# Stepwise mutation of a nanobody against an Asgard MoaD/ThiS family protein

A strand lying beside a helix poses a mixed chemical problem: a binder must accommodate exposed backbone groups, leucine side chains and charged glutamates within one small patch. Such was the site on this target, a MoaD/ThiS family protein from the Asgard group. All structures and binding outcomes described here were computed, and none was measured.

Target sequence: MLIRFKSFGPLRRLLTTSELTLEMPEDATVNDVIHTIIESSGSDARQLLYDSGKFSGNFIVLVNKTDVDRLDGLNTRLSPGDQVIVLPHVQGG

Starting nanobody sequence: QVQLQESGGGLVQAGGSLRLSCAASGSDFPFSPMGWYRQAPGKQREFVAISLPRPKAYAGSVKGRFTISRDNAKNTVYLQMNSLEPEDTAVYYCNVGDGSNDYWGQGTQVTVSA

Co-folded model of the target and the binder:
Amino acid sequence: MLIRFKSFGPLRRLLTTSELTLEMPEDATVNDVIHTIIESSGSDARQLLYDSGKFSGNFIVLVNKTDVDRLDGLNTRLSPGDQVIVLPHVQGG
Amino acid sequence: QVQLQESGGGLVQAGGSLRLSCAASGSDFPFSPMGWYRQAPGKQREFVAISLPRPKAYAGSVKGRFTISRDNAKNTVYLQMNSLEPEDTAVYYCNVGDGSNDYWGQGTQVTVSA
Repeated sequence: MLIRFKSFGPLRRLLTTSELTLEMPEDATVNDVIHTIIESSGSDARQLLYDSGKFSGNFIVLVNKTDVDRLDGLNTRLSPGDQVIVLPHVQGG
Repeated sequence: QVQLQESGGGLVQAGGSLRLSCAASGSDFPFSPMGWYRQAPGKQREFVAISLPRPKAYAGSVKGRFTISRDNAKNTVYLQMNSLEPEDTAVYYCNVGDGSNDYWGQGTQVTVSA
């Protein structure tokens, strides 16, 4: 299935393109997308997105404009044509 | 020990096709990400495509024109490039990651003439 990916802020600066097209397995989750993106951009992206093995609270992940925290988190399953967006989260630290 | 051998580059007219190959030796990478990057003169090296065991990702600029594939039995990754444009002119580099190290090929020149 085809998934669209878009990034903003610090992650956009690490990627050489702000938009990616992903060909994902039919059972793919948001976590699988994040992992694929990290592999396409190298260890700097992993260090930006993860803190001590946990996904950083400094980022919001959307699936079709819905925050994954209102879904199944990073385990949220994807459908063909979904858009995944990673945004900086503006909060105190 | 690990060596990446790239092939398939060359000169092609706009609208043409090329297929790049990158064979890895010295180790087996059935689960490693394998990918392609390119660098045009005076520009930053940019991502083109990557293949994990199942997922694939493409830069927006090559969507629908380029296809990445891999043959784990031959420890090889391929990039099929169709509908080539002069803007695709660059040195194309193969990359393989094993979690601890990144391995890079020496690059193969692709030149697309108008």

Residues were numbered sequentially along each chain, without an antibody numbering scheme. In the starting model, the binder's CDR2 ran along the target strand around Thr21 and Glu23 and also touched the helix bearing Thr36, Glu39 and Ser40. Each step mutated the incumbent, the best design up to that point.

## Step 1: Tryptophan in place of Ile50 and isoleucine in place of Leu52

Both mutations fell in CDR2, where Ile50 had packed against target Glu39 and Ser40, and Leu52 against Thr36 and Glu39. Set against the incumbent, the variant was predicted to be far inferior in binding and was discarded. No reliable complex emerged. The bulky indole may have crowded the helix, but the mutations' effects could not be separated.

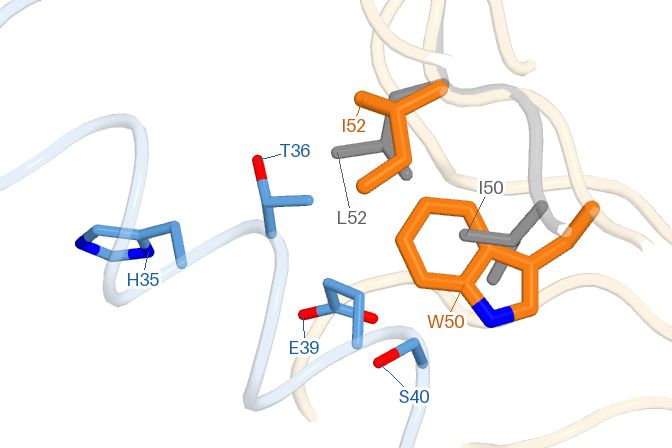
Trp50 and Ile52 near target Thr36, Glu39 and Ser40, with old side chains gray, new ones orange and target residues blue. Only one of the repeated predictions is pictured each time, with dashes for its possible hydrogen bonds; some don't hold up in repeat predictions, and the text doesn't count them.

## Step 2: Methionine in place of Ala57

Ala57, in CDR2, had rested against target Leu22. With methionine there, predicted affinity moved downward, and alanine stayed. The variant could not be placed with confidence; its long side chain perhaps needed more room than the strand and helix allowed.

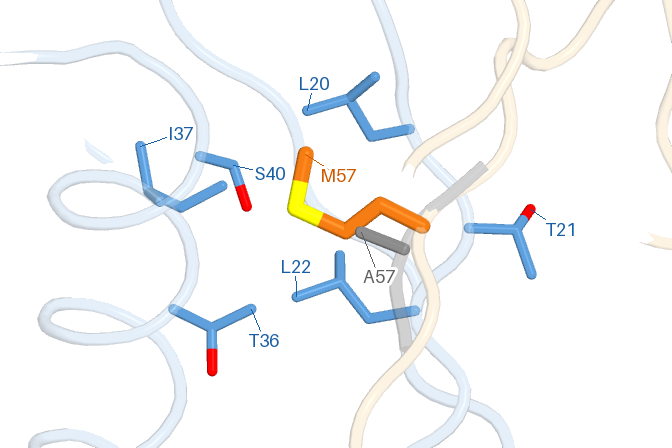
Methionine in place of Ala57, near target Leu20, Leu22, Thr36 and Ser40.

## Step 3: Asparagine in place of Ile50

This step changed only Ile50, which lay against target Glu39 and Ser40. The modelled interface bound far worse, and the mutation was dropped. The amide may have lacked suitable hydrogen-bond partners, although without a dependable bound structure the cause remained uncertain.

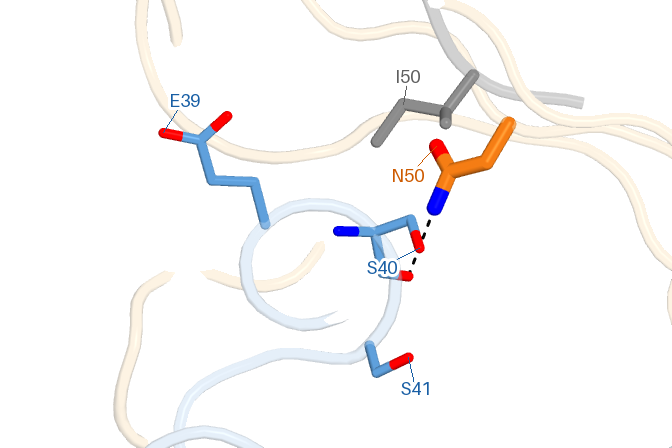
Asparagine in place of Ile50, beside target Glu39, Ser40 and Ser41.

## Step 4: Glutamine in place of Lys56

Lys56, in CDR2, had packed against target Glu23, and their backbones had shared a hydrogen bond. Following the mutation, the binder was predicted to bind much more weakly, so lysine remained. No trustworthy binding geometry was found. Removing a positive charge beside the glutamate was a plausible cause, though no salt bridge had been evident.

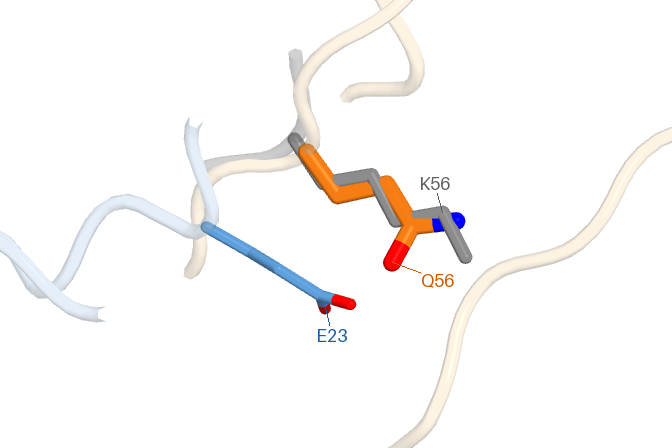
Glutamine in place of Lys56, overlaid on the earlier design's pose beside target Glu23.

## Step 5: Tyrosine in place of Pro55

Pro55 had pressed against target Met24 and Pro25, where the strand gave way to a loop. Compared with the incumbent, the variant's computed binding was far inferior, and it was set aside. Its placement was unresolved, but an aromatic ring may have been too large for this corner of CDR2.

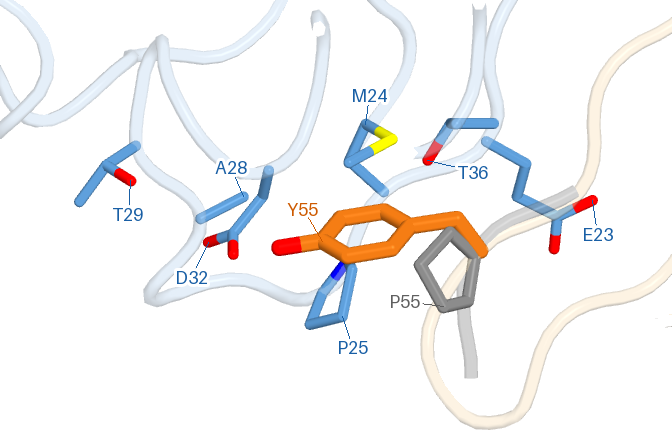
Tyrosine in place of Pro55, overlaid on the earlier design's pose near target Met24, Pro25 and Thr36.

## Step 6: Alanine in place of Pro55

The same proline, in contact with target Met24 and Pro25, was changed again. Predicted affinity moved upward, and this variant became the incumbent. Ala55 touched Met24 but no longer Pro25, so added contact did not explain the gain. A small residue without proline's backbone constraint may have let the loop settle more comfortably.

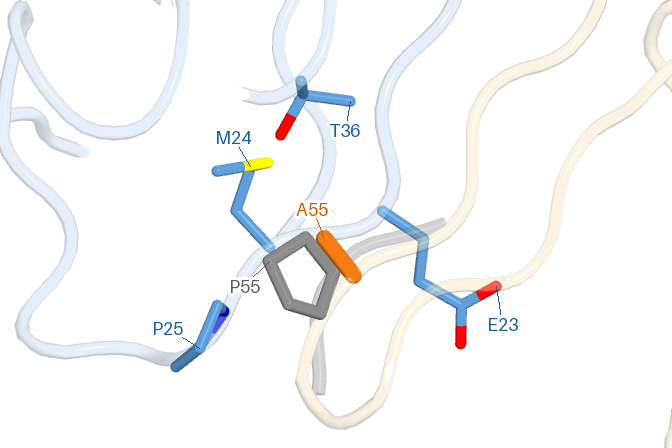
Alanine in place of Pro55, near target Glu23, Met24 and Pro25.

## Step 7: Leucine in place of Lys56

Lys56 had met target Glu23 through both packing and a backbone hydrogen bond. The variant's interface was predicted to bind worse, and lysine was kept. Leu56 preserved both interactions, while binder Ile50 lost contact with target Glu39. With glutamine also unfavorable, the result suggested that positive charge mattered here.

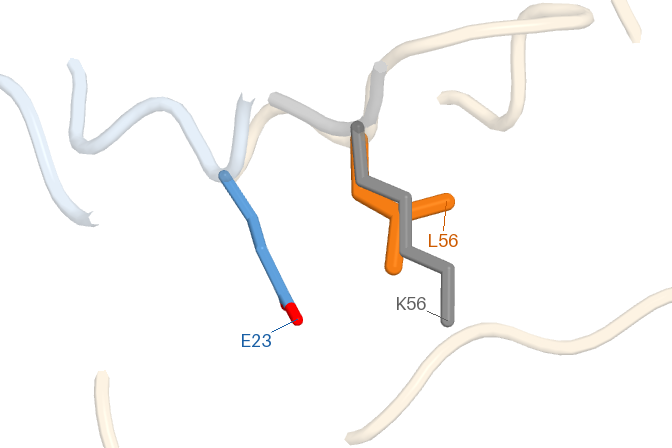
Leucine in place of Lys56, beside target Glu23.

## Step 8: Valine in place of Ala57

In the incumbent, Ala57 only grazed target Thr21, Leu22 and Thr36. Following the mutation, the binder was expected to bind more strongly, and valine was carried forward. Val57 packed against target Leu20 and Leu22, probably filling a small hydrophobic space that methionine had overfilled. The gain came despite losses along the target helix: binder Pro33 no longer packed against Glu39, Phe47 left Ser40, and Tyr37 lost its hydrogen bond to the Ser40 backbone.

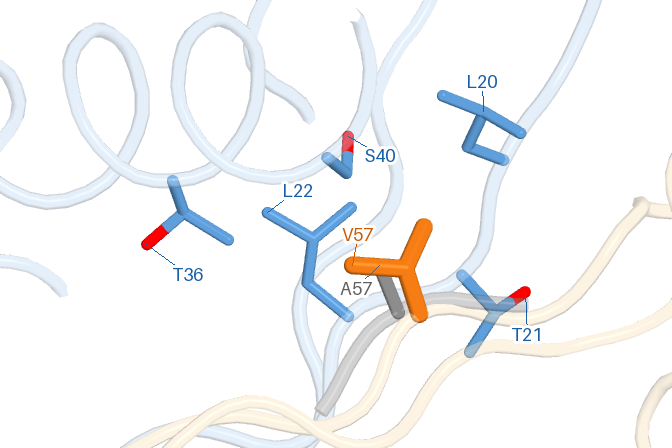
Valine in place of Ala57, near target Leu20, Thr21 and Leu22.

## Step 9: Lysines in place of Leu52 and Pro53

Within CDR2, Leu52 had lain against target Glu39 and Ser40, while Pro53 had only brushed Glu39. Against the incumbent, predicted binding proved far inferior, and neither mutation was kept. Lys52 packed against Thr36 and Glu39 and formed a salt bridge with the latter; Lys53 found no consistent partner. Binder Ala55 and Lys63 also gained contacts with target Met24 and Thr21, respectively. These additions did not explain the decline, which might have reflected partial burial of a charge or altered loop shape.

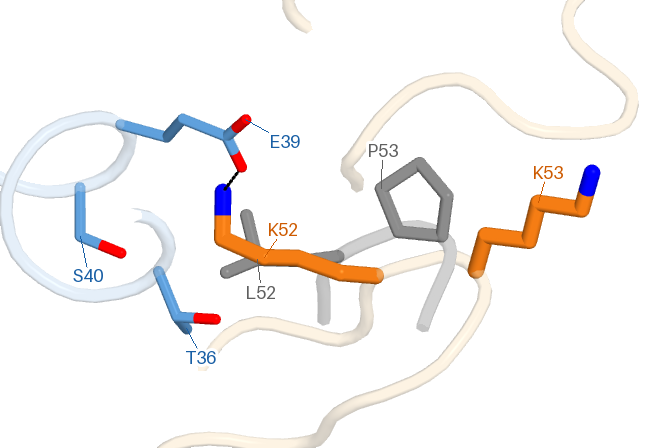
Lysines in place of Leu52 and Pro53, near target Thr36, Glu39 and Ser40.

## Step 10: Isoleucine in place of Val57

Val57 had nestled against target Leu20 and Leu22. With isoleucine, computed affinity moved downward, so valine stayed. Ile57 contacted both leucines and also reached target Thr36, and binder Lys63 gained contact with target Thr21. More contact thus brought no benefit. Across the residues tried, valine seemed to match the space, with alanine too small and isoleucine and methionine too long.

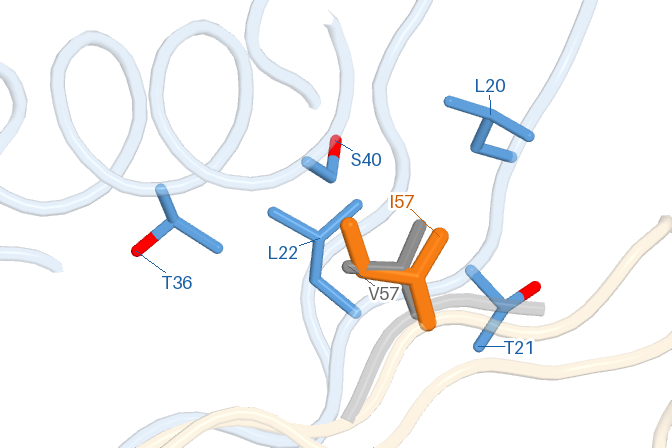
Isoleucine in place of Val57, near target Leu20, Leu22 and Thr36.

## Step 11: Glycine in place of Pro33 and lysine in place of Gly97

Pro33, in CDR1, had scarcely reached target Glu39, and Gly97, in CDR3, had made no lasting target contact. The modelled interface bound far better, and this variant became the incumbent. Lys97 packed against target Ser40, whereas Gly33 had no stable contact. In the framework, Phe47 gained a backbone hydrogen bond to target Thr16, and Lys63 packed against target Thr21. Lysine may have extended the interface over the helix end, and glycine may have made room, but neither was tested alone.

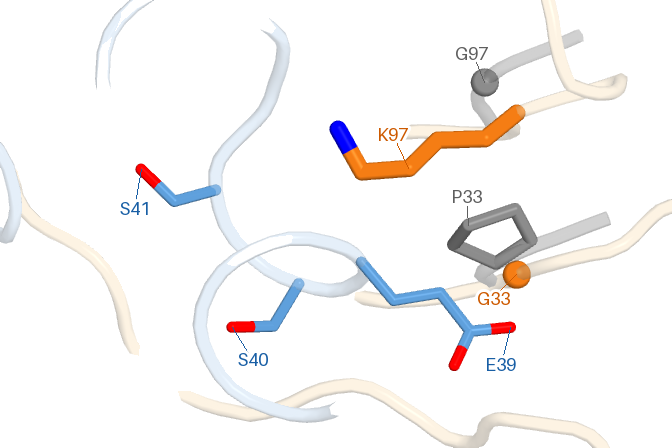
Glycine in place of Pro33 and lysine in place of Gly97, near target Glu39, Ser40 and Ser41.

## Step 12: Serine in place of Tyr58

Tyr58, in CDR2, had formed a main-chain hydrogen bond with the backbone of target Thr21. Following the mutation, the binder was predicted to bind about as strongly as before, and the incumbent stood. Ser58 kept that bond, although binder Lys63 lost contact with Thr21. The position apparently contributed mainly through its backbone.

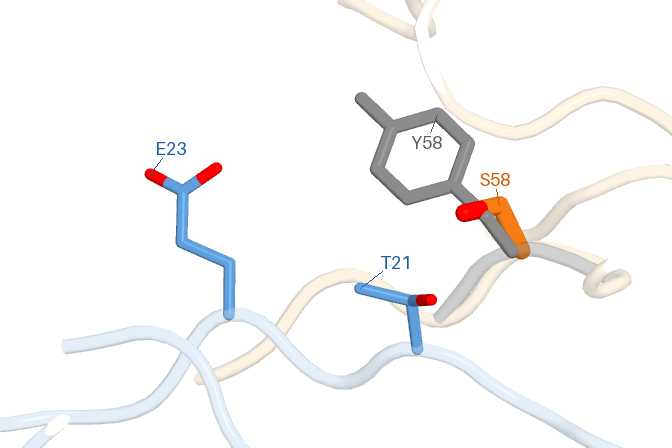
Serine in place of Tyr58, near target Thr21 and Glu23.

## Step 13: Alanine in place of Leu52

Leu52 had covered target Glu39 and Ser40. Set against the incumbent, the variant was inferior in predicted binding and was rejected. Ala52 made only glancing contact with Glu39. Binder Pro53, Ala55 and Lys97 picked up contacts with target Glu39, Thr36 and Ser41, respectively, but these apparently did not replace leucine's nonpolar cover of the helix.

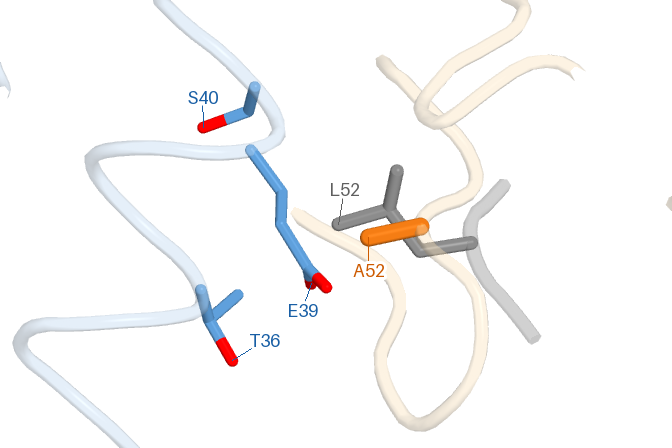
Alanine in place of Leu52, near target Thr36, Glu39 and Ser40.

## Step 14: Serine in place of Ile50 and asparagine in place of Tyr58

Ile50 had packed against target Ser40, and Tyr58 had paired through its backbone with target Thr21. Predicted affinity did not move appreciably, and neither mutation was adopted. Ser50 only skimmed Ser40, while Asn58 retained the backbone bond. Binder Leu52 gained contact with target Thr36, and Lys97 reached target Ser41 and hydrogen-bonded to the Ser40 backbone. These gains may have offset the lost packing. Position 50 could therefore accept a small polar residue, at least in this combination.

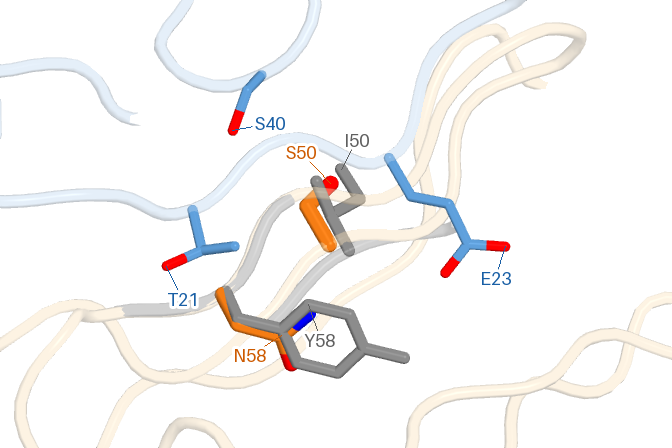
Serine in place of Ile50 and asparagine in place of Tyr58, near target Thr21, Glu23 and Ser40.

## Step 15: Asparagine in place of Arg54

Arg54, in CDR2, had leaned on target Pro25; its starting salt bridge with target Asp27 was no longer present. The variant's interface was computed to bind essentially no differently, and arginine stayed. Asn54 lightly touched target Glu23, Met24 and Pro25, suggesting that arginine's length and charge added little here.

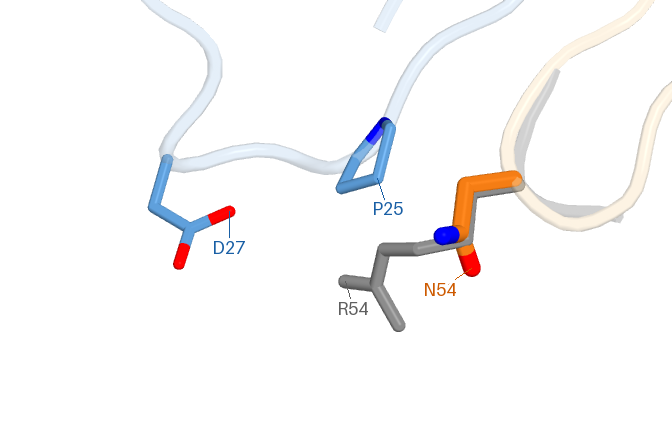
Asparagine in place of Arg54, near target Pro25 and Asp27.

## Step 16: Tyrosine in place of Arg54

Arg54, resting on target Pro25, was mutated again. The binder was then expected to bind roughly as strongly as before, leaving the incumbent unchanged. Tyr54 likewise only brushed target Glu23, Met24 and Pro25. Tolerance of such different side chains suggested a position at the rim of the interface.

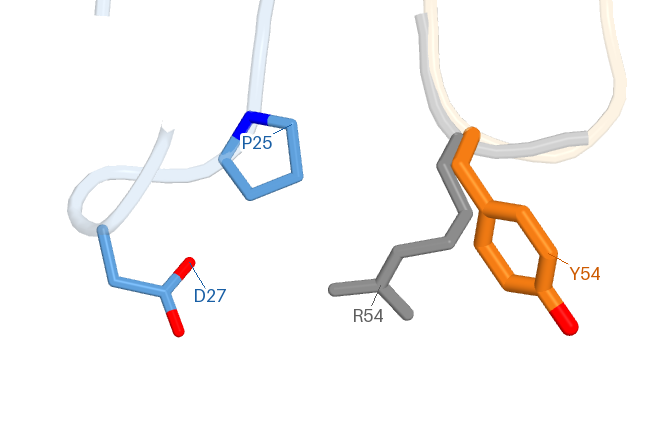
Tyrosine in place of Arg54, near target Pro25 and Asp27.

## The final design and what the target favored

The best design was that of step 11, which differed from the start by Gly33, Ala55, Val57 and Lys97. Its interface was modelled with confidence, and its predicted binding was far better than that of the starting nanobody.

Final nanobody sequence: QVQLQESGGGLVQAGGSLRLSCAASGSDFPFSGMGWYRQAPGKQREFVAISLPRAKVYAGSVKGRFTISRDNAKNTVYLQMNSLEPEDTAVYYCNVKDGSNDYWGQGTQVTVSA

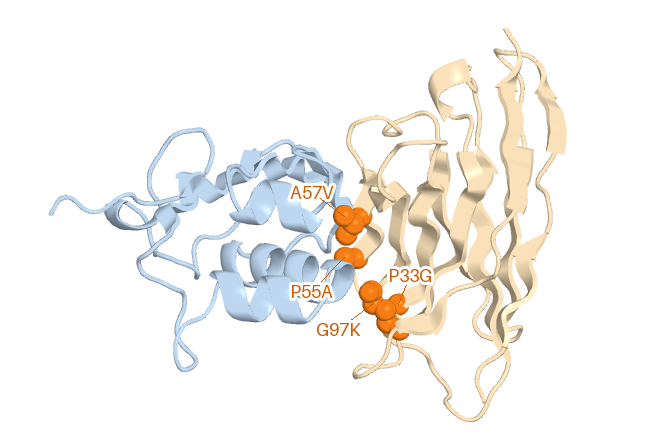
The final complex, with the target pale blue, the binder pale orange and side chains differing from the start shown as orange spheres.

The predictions favored a binder that paired with the target strand, through backbone hydrogen bonds from binder Lys56, Tyr58 and Gly60 to target Glu23, Thr21 and Glu19, respectively. Around this pairing, they favored valine at binder position 57 against target Leu20 and Leu22, lysine at 56 beside target Glu23, and a small residue, alanine, at 55. Framework Phe47 added contacts with target Thr16 and Leu20. On the target helix, leucine at binder position 52 was preferred over Glu39 and Ser40, with Ile50 alongside. Lys97 also reached Ser40, though its benefit was established only together with Gly33. Binder positions 54 and 58 tolerated the side chains tried.

The predictions argued against an aromatic ring at binder position 55, side chains longer than valine at 57, neutral replacements at 56, alanine at 52 and asparagine at 50. Trp50 with Ile52, and Lys52 with Lys53, were disfavored as pairs. Overall, side chains sized to the available space appeared to matter more than simply adding contacts or a salt bridge.